Engineer: Which surface does this nanobody cover? The target is a type II toxin-antitoxin system RelE/ParE family toxin from an unclassified Mesorhizobium, possibly just one domain of it.

Target: MRLVWTTSAKQDLGEIVTYIWYDSPSAAKRIRERVEKTTRYLRSQPYMGRVGELPDTREAFVPPSYRIVYRISDGTVSILRVLHTSRQWPPGPDAPADESS

Starting nanobody: QVKLQESGGGLVQPGGSLRLSCASSVPLSSLIIVGWYRQAPGKQRELVAGIARDGDTRYADSVKGRFTISRDDAKNTVFLQMNSLTTEDTAVYYCNAFGFDGYGLVDYWGQGTQVTVSS

Co-folded model of the target and the binder:
């Protein structure tokens, strides 16, 4: 199945990897590899993730602390967000779009 | 096909300066981090400097104050200005980038450029 990254998901991953990279380039490489592995699984097994909170979304776990929010439509897996598992999703009414800590 | 091409290496005297360039065939705006690594004979490859898409930079302690990483999105190129060079800076310098291309998440390395600091 075709897999595409949304702008929000690219921004999410960029922020995560950059944050980790400042402390440990090797840890950043590891999380990058785990994300790639999970998205590769989603291309072949797009229904492996659990049903998400938002309509028509699913979630896949990226060990040890991240999840991918994605959608399946018209033969395409769309990666919507990459989030730390402790981050609220969906966001509350006033939550910042790209807050992290 | 070559995705990153380094240039600007060469022979320089101690105390001298060089400017390395890393030309990317992938738009810099789609990359997450571009970094310069170096490897001297018999040593492991080490991070020298990196620049994130948002402009934040990181330097190895051994080069702080002497080296400056910068990017020019219009030229699709990342630069490493190296000042006050010493013989300990002699190494092959590699450009590394990770981010996105048209197919997904990628990790690219250049072929390397030799920097030799010798009197």
């Amino acid at each position: 199945m075709r897999l595409v990254w949304t702008t929000s998901a690219k921004q999410d991953l960029g922020e995560i990897v950059t944050y980790i990279w400042y402390d440990s380039p090797s840890a950043a490489k590891r999380i990058r590899e785990r994300v790639e592995k999970t998205t590769r699984y989603l291309r072949s097994q797009p229904y492996m993730g659990r049903v998400g909170e938002l309509p028509d979304t699913r979630e896949a776990f990226v060990p040890p602390s991240y999840r991918i929010v994605y959608r399946i439509s018209d033969g395409t897996v769309s990666i919507l967000r990459v989030l730390h598992t402790s981050r609220q999703w969906p966001p509350g009414p006033d939550a910042p779009a790209d807050e992290s800590s | 096909q070559v995705k990153l091409q380094e240039s600007g290496g060469g022979l320089v005297q101690p105390g001298g300066s060089l400017r390395l360039s890393c030309a990317s065939s992938v738009p810099l705006s789609s990359l997450i981090i571009v970094g310069w690594y170096r490897q001297a004979p018999g040593k492991q490859r080490e991070l020298v400097a990196g620049i994130a898409r948002d402009g934040d930079t990181r330097y190895a302690d051994s080069v702080k104050g002497r080296f400056t990483i910068s990017r020019d999105d219009a030229k699709n190129t990342v630069f490493l200005q190296m000042n006050s060079l010493t013989t300990e800076d002699t190494a092959v310098y590699y450009c590394n980038a990770f981010g996105f291309d048209g197919y997904g998440l990628v990790d690219y390395w250049g072929q390397g450029t030799q920097v030799t600091v010798s009197s």

Analyst: A largely helical face. Numbering runs sequentially along each chain, with no antibody scheme. The binder's CDR1 meets target L13, G14, V17 and W21, its CDR2 covers target W21, Y22 and P25, and its CDR3 reaches target R32 and the strand residue W5. All structures and outcomes here are computed, not measured: a model's assessment of the interface tells us what each replacement does. Replacements are always in the binder, and each candidate is built on and compared with the baseline, the best design so far.

Engineer: What about G50->Y + R58->F in CDR2? G50 grazes target W21, while R58 lies against target W21, Y22 and P25 and hydrogen-bonds to the Y22 backbone.

Analyst: Predicted binding is sharply reduced, and no reliable pose emerges. Tyrosine may crowd the interface, and phenylalanine cannot supply that hydrogen bond.

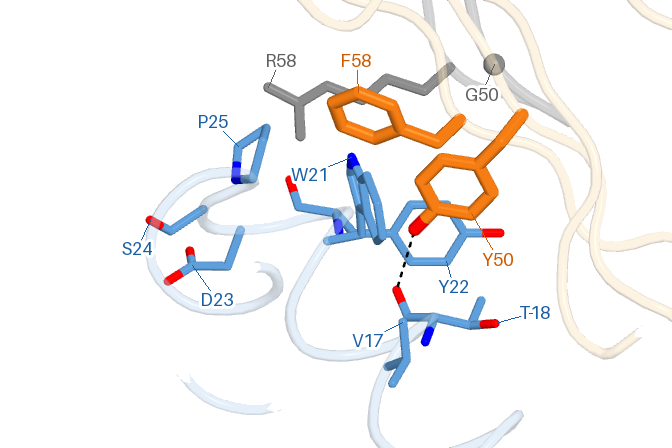
G50->Y and R58->F near target W21, Y22 and P25, with old side chains gray, new ones orange and target residues blue. Each close-up shows one of several predicted models, with close polar atoms joined by dashes; the text goes by what most predictions agree on, which may be fewer bonds.

Engineer: And R53->K + R58->A? R53 only brushes target K10, Q11 and G14.

Analyst: That ranks worse. K53 finds no stable partner. A58 still touches target W21 and Y22 but loses P25 and the hydrogen bond, and binder I32 leaves target V17. Shortening position 58 is a plausible cause.

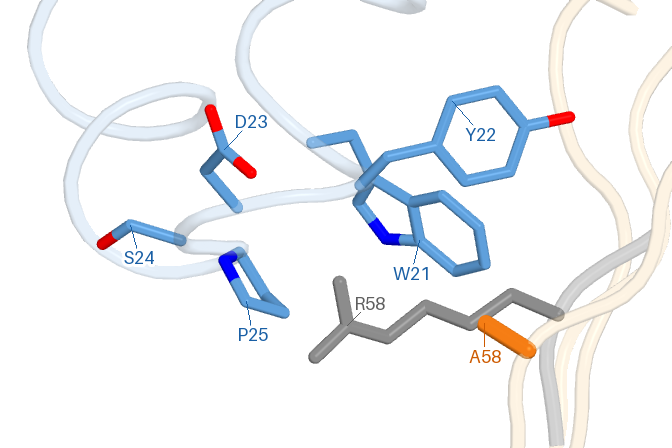
R58->A beside target W21, Y22 and P25.

Engineer: How about I32->K + F100->I? I32 rests on target L13, G14 and V17, and F100 on target W5, K10 and L13.

Analyst: It underperforms badly in silico, and the model cannot place it with confidence. Either a charge on a hydrophobic patch or the missing ring could be responsible.

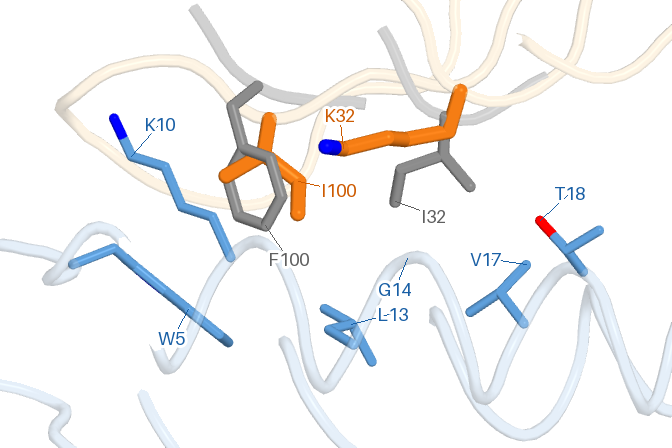
I32->K and F100->I near target W5, K10, L13 and V17.

Engineer: What of G50->F + F98->L? G50 sits by target W21, and F98 contacts target V17 and R32.

Analyst: The modelled interaction gets much weaker, with no dependable pose. Bulk at 50 is a suspect, but this pair cannot separate the replacements.

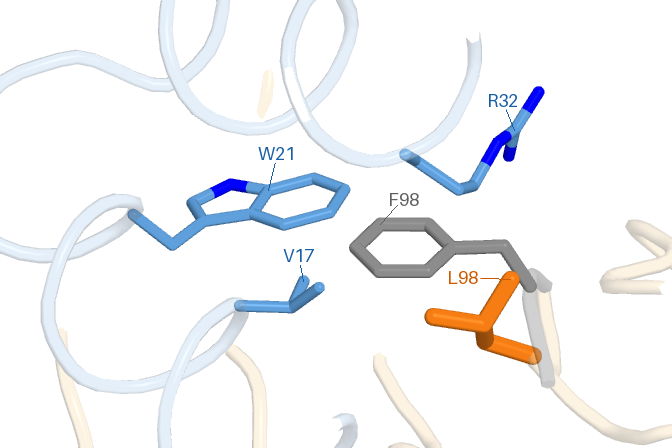
F98->L near target V17, W21 and R32.

Engineer: Does F100->Y alone matter, given the ring's contact with target W5, K10 and L13?

Analyst: Predicted binding is reduced. Y100 keeps target W5 and K10 but loses L13. Binder I32 also leaves target V17, and binder R58 loses its hydrogen bond. The added hydroxyl probably disturbs a snug fit.

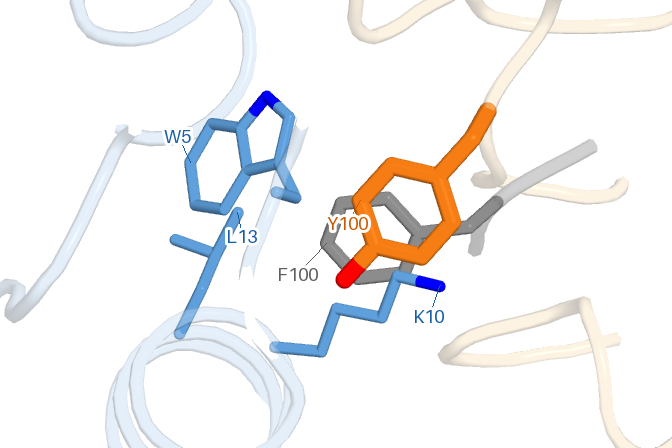
F100->Y among target W5, K10 and L13.

Engineer: Take I33->F + G50->N. I33 leans on target W21, which G50 just skims.

Analyst: This ranks far worse and yields no trustworthy pose. Both side chains grow beside the same tryptophan, so crowding seems likely.

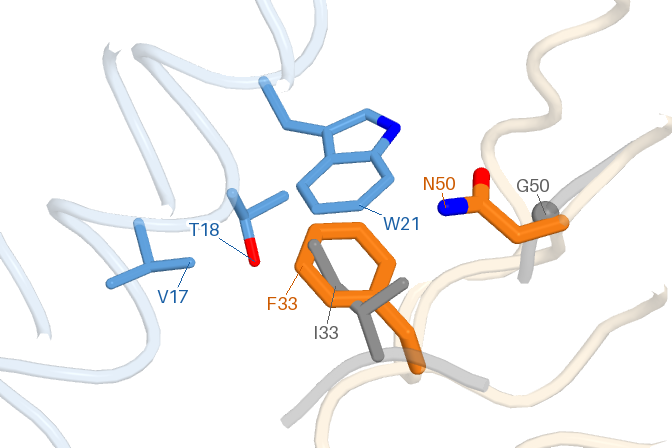
I33->F and G50->N near target V17, T18 and W21.

Engineer: What does R58->S do by itself, where arginine spans target W21, Y22 and P25?

Analyst: The modelled interaction gets weaker. S58 retains only target W21. Serine can donate a hydrogen bond but is apparently too short to reach the target's Y22 backbone.

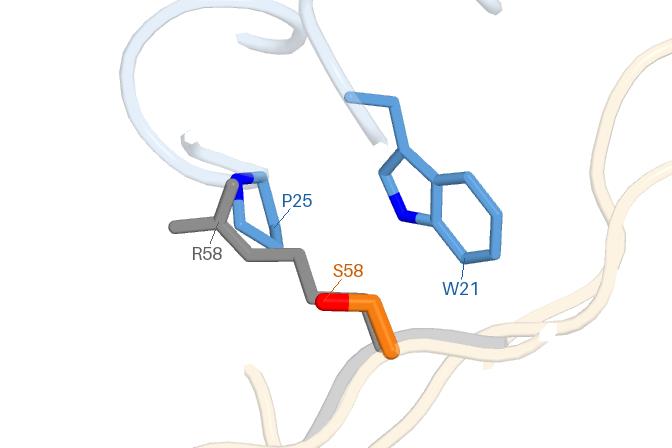
R58->S near target W21 and P25, with the old binder overlaid on the new pose.

Engineer: And G50->W alone, at that glancing contact with target W21?

Analyst: Predicted binding is greatly reduced, and the pose becomes uncertain. Here position 50 alone is responsible. Glycine probably leaves room that the target's tryptophan needs.

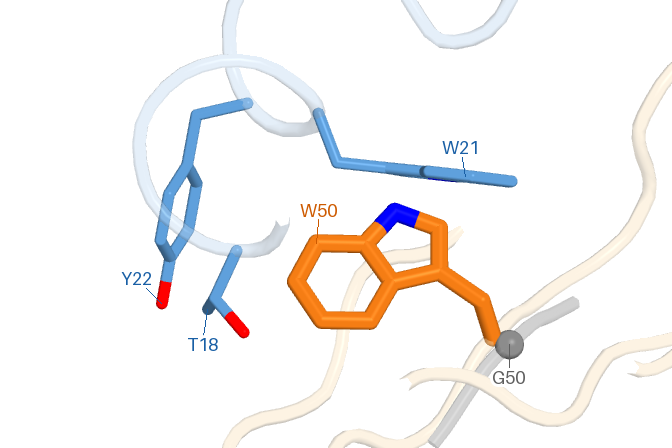
G50->W near target T18, W21 and Y22.

Engineer: Suppose G50->A + R58->V, both neighbors of target W21?

Analyst: It also ranks far worse, without a credible pose. Even a methyl at 50 may be too much, although valine also removes the reach and hydrogen bond of position 58.

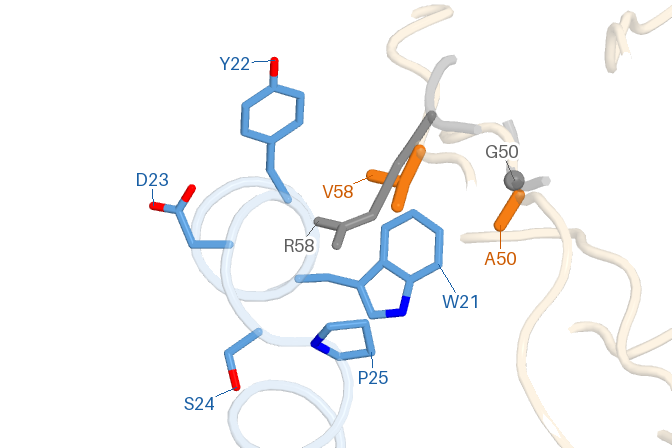
G50->A and R58->V near target W21, Y22 and P25.

Engineer: Consider I32->V + R58->K. I32 covers target L13, G14 and V17, and R58 bonds to the target's Y22 backbone.

Analyst: Predicted binding is improved, and this becomes the baseline. V32 touches just target G14. K58 keeps target W21, P25 and the hydrogen bond, presumably because lysine is also a long donor. In CDR3, binder G102 gains a backbone hydrogen bond to target W5 and binder Y103 meets target L3, though binder D101 approaches the like-charged target E36. The gain may come from that loop settling, and neither replacement can take sole credit.

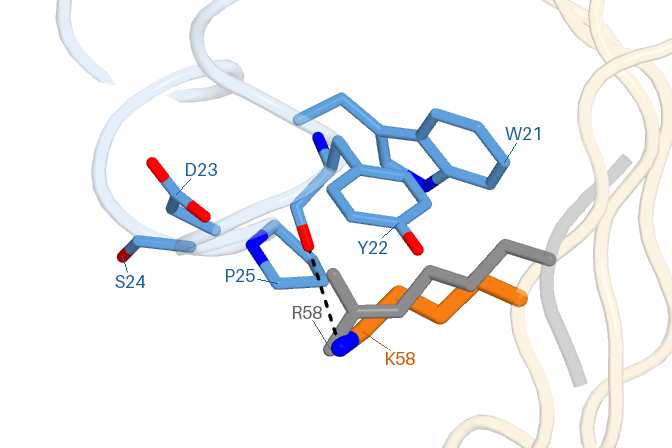
R58->K beside target W21, Y22 and P25.

Engineer: How does T57->F + G104->R fare? T57 lightly touches target W21 and Y22, and G104 target W5 and T39.

Analyst: It underperforms by a wide margin in silico. F57 merely brushes target Y22, and R104 target E36. The backbone bond to target W5 shifts from binder G102 to Y103, which loses its own to target T39. Losing glycine's flexibility may distort the loop.

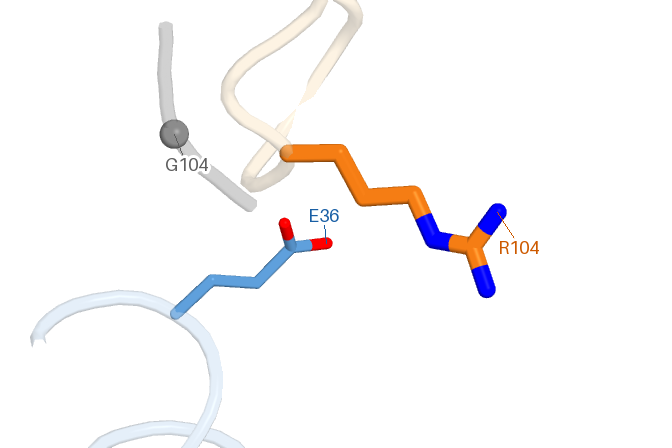
G104->R near target E36, with the old binder overlaid on the new pose.

Engineer: What about Y103->F + D107->H? Y103 lies against target L3, R40 and R43, hydrogen-bonding to R43 and, through its backbone, to T39. D107 forms salt bridges with target K29 and R32.

Analyst: The modelled interaction is much weaker, and no pose is convincing. A hydroxyl and a negative charge disappear together, and either could matter against these basic residues.

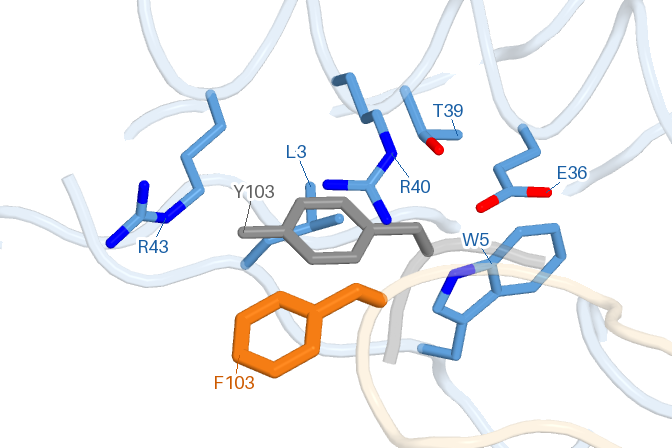
Y103->F near target L3, T39, R40 and R43, with the variant overlaid on the earlier pose.

Engineer: And I33->Y + G102->M? I33 contacts target W21, and G102's backbone bonds to target W5.

Analyst: That ranks far worse. Y33 trades target W21 for V17 and a hydrogen bond to R32, while M102 hardly reaches target L3 and loses the W5 bond. Binder L47 and L105 gain contacts, but binder Y103 loses target L3 and T39. The new contacts apparently don't compensate.

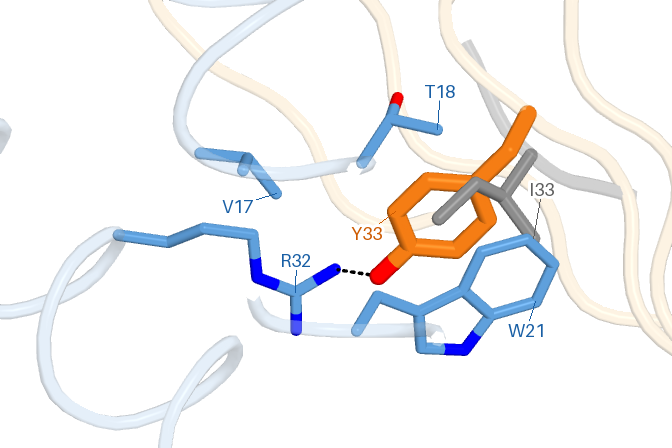
I33->Y near target V17, W21 and R32.

Engineer: What happens with I33->V + F98->L, where I33 meets target W21 and F98 meets target V17 and R32?

Analyst: Predicted binding is essentially unchanged, so the baseline stays. V33 keeps target W21, and L98 keeps target R32 but not V17. Both could be neutral, or they could cancel.

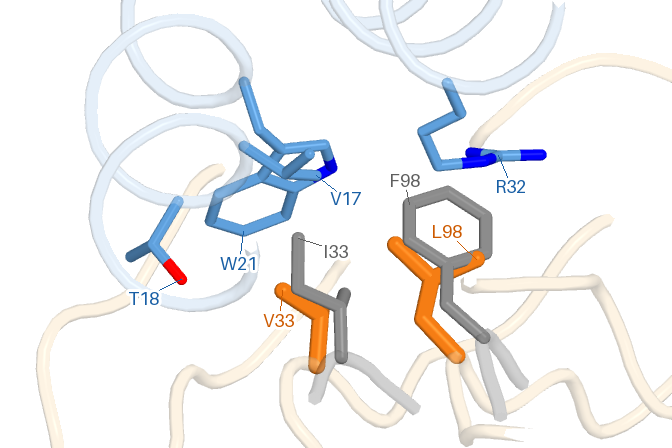
I33->V and F98->L near target V17, W21 and R32.

Engineer: Then F98->L alone, from those same V17 and R32 contacts on the target?

Analyst: It outperforms the baseline in silico and is carried forward. L98 rests on target R32, and the backbone bond to target W5 passes from binder G102 to Y103. The contacts don't clearly explain the gain. The comparison does suggest that valine at 33 offsets it.

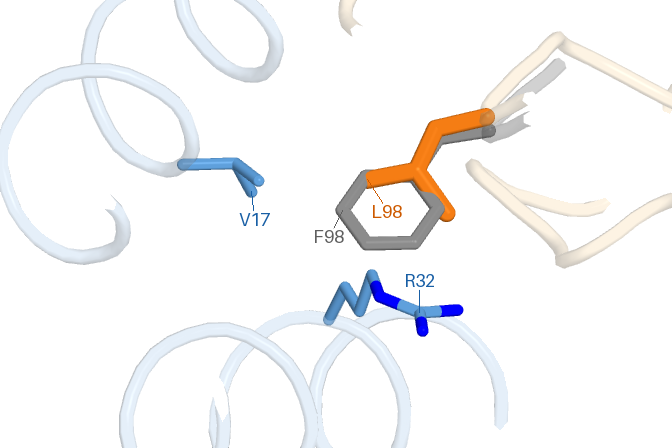
F98->L beside target V17 and R32.

Engineer: How about L98->E + Y103->H? L98 touches target R32, and Y103 engages target L3, W5, T39, R40 and R43.

Analyst: Predicted binding is reduced. E98 forms a salt bridge with target R32, but H103 keeps only the backbone bond to target W5. Losing tyrosine's broad contact probably outweighs the new charge pair.

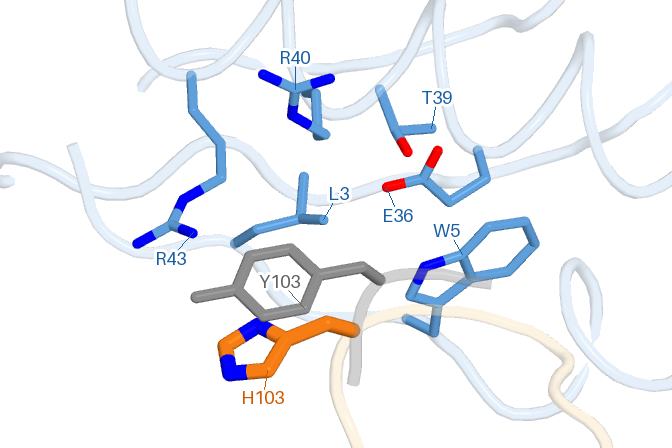
Y103->H near target L3, W5, T39, R40 and R43.

Engineer: And G50->E + D107->L? G50 borders target W21, and D107 pairs with target K29 and R32.

Analyst: The modelled interaction gets far weaker, leaving no reliable pose. Filling position 50 could suffice, so the cost of losing the salt bridges is unclear.

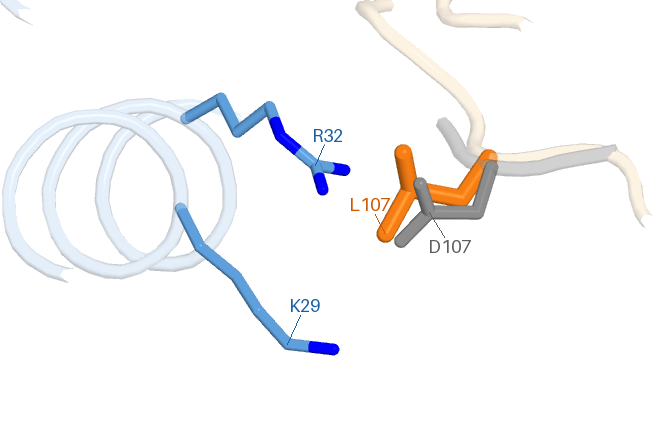
D107->L near target K29 and R32, with the variant overlaid on the earlier pose.

Engineer: What of I33->V + K58->G? Both touch target W21, and K58 also holds target Y22 and P25.

Analyst: It ranks much worse. V33 keeps target W21, but G58 only skims target Y22. Binder L47 picks up target W21 and P25, while binder D107 loses target K29. Stripping away lysine's reach and hydrogen bond is likely the larger cost.

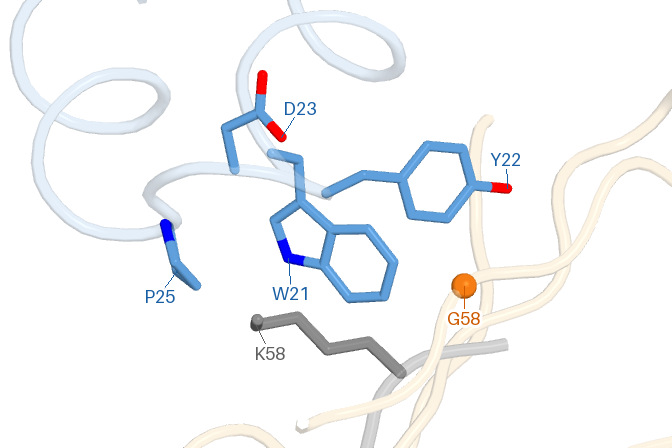
K58->G near target W21, Y22 and P25.

Engineer: How does D56->G + G102->E do? D56 now just brushes target W21, and G102 target L3 and W5.

Analyst: Predicted binding is improved, making this the baseline. E102 lies against target L3, forms a salt bridge with target R43 and takes over the backbone bond to target W5 from binder Y103. G56 stays peripheral, while binder D54 gains a hydrogen bond to target Y22. The charge pair is an appealing explanation, but either replacement may contribute.

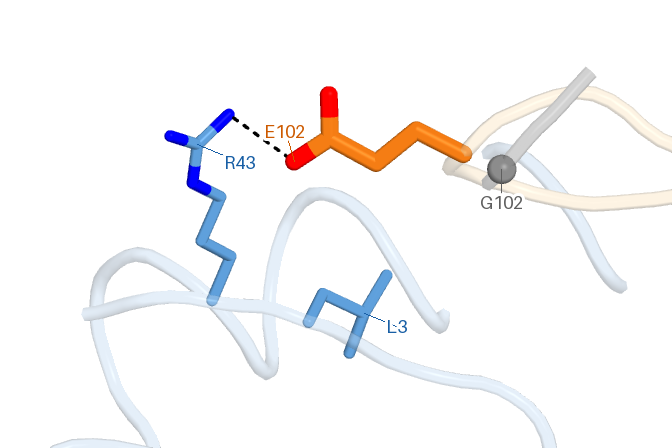
G102->E beside target L3 and R43.

Engineer: Which design is best overall?

Analyst: The one carrying I32->V + D56->G + R58->K + F98->L + G102->E. It ranks far better than the start, with a confidently predicted interface.

Final nanobody: QVKLQESGGGLVQPGGSLRLSCASSVPLSSLVIVGWYRQAPGKQRELVAGIARDGGTKYADSVKGRFTISRDDAKNTVFLQMNSLTTEDTAVYYCNALGFDEYGLVDYWGQGTQVTVSS

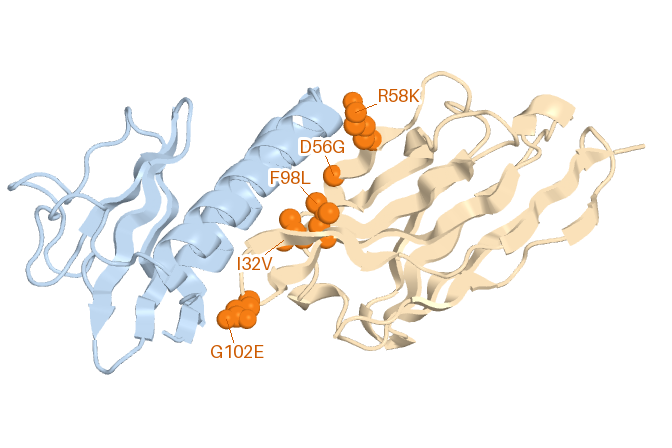
The final complex, with the target pale blue, the binder pale orange and side chains that differ from the start as orange spheres.

Engineer: So what does this target want from a binder?

Analyst: Around target W21, Y22 and P25, the predictions favor isoleucine at binder position 33, glycine at 50 and a long hydrogen-bond donor such as lysine at 58. Along the hydrophobic helix face, they favor a small aliphatic residue at 32, phenylalanine at 100 and leucine at 98, with binder L105 also covering target L13, V17 and R32. Opposite the target's arginines, they favor glutamate at 102 and tyrosine at 103 for R43, and aspartate at 107 for R32.

They argue against filling position 50, shortening 58 or adding a hydroxyl at 100. Aromatics at 33, arginine at 104 and losing Y103 or D107 also look unfavorable, though that evidence comes only from paired replacements.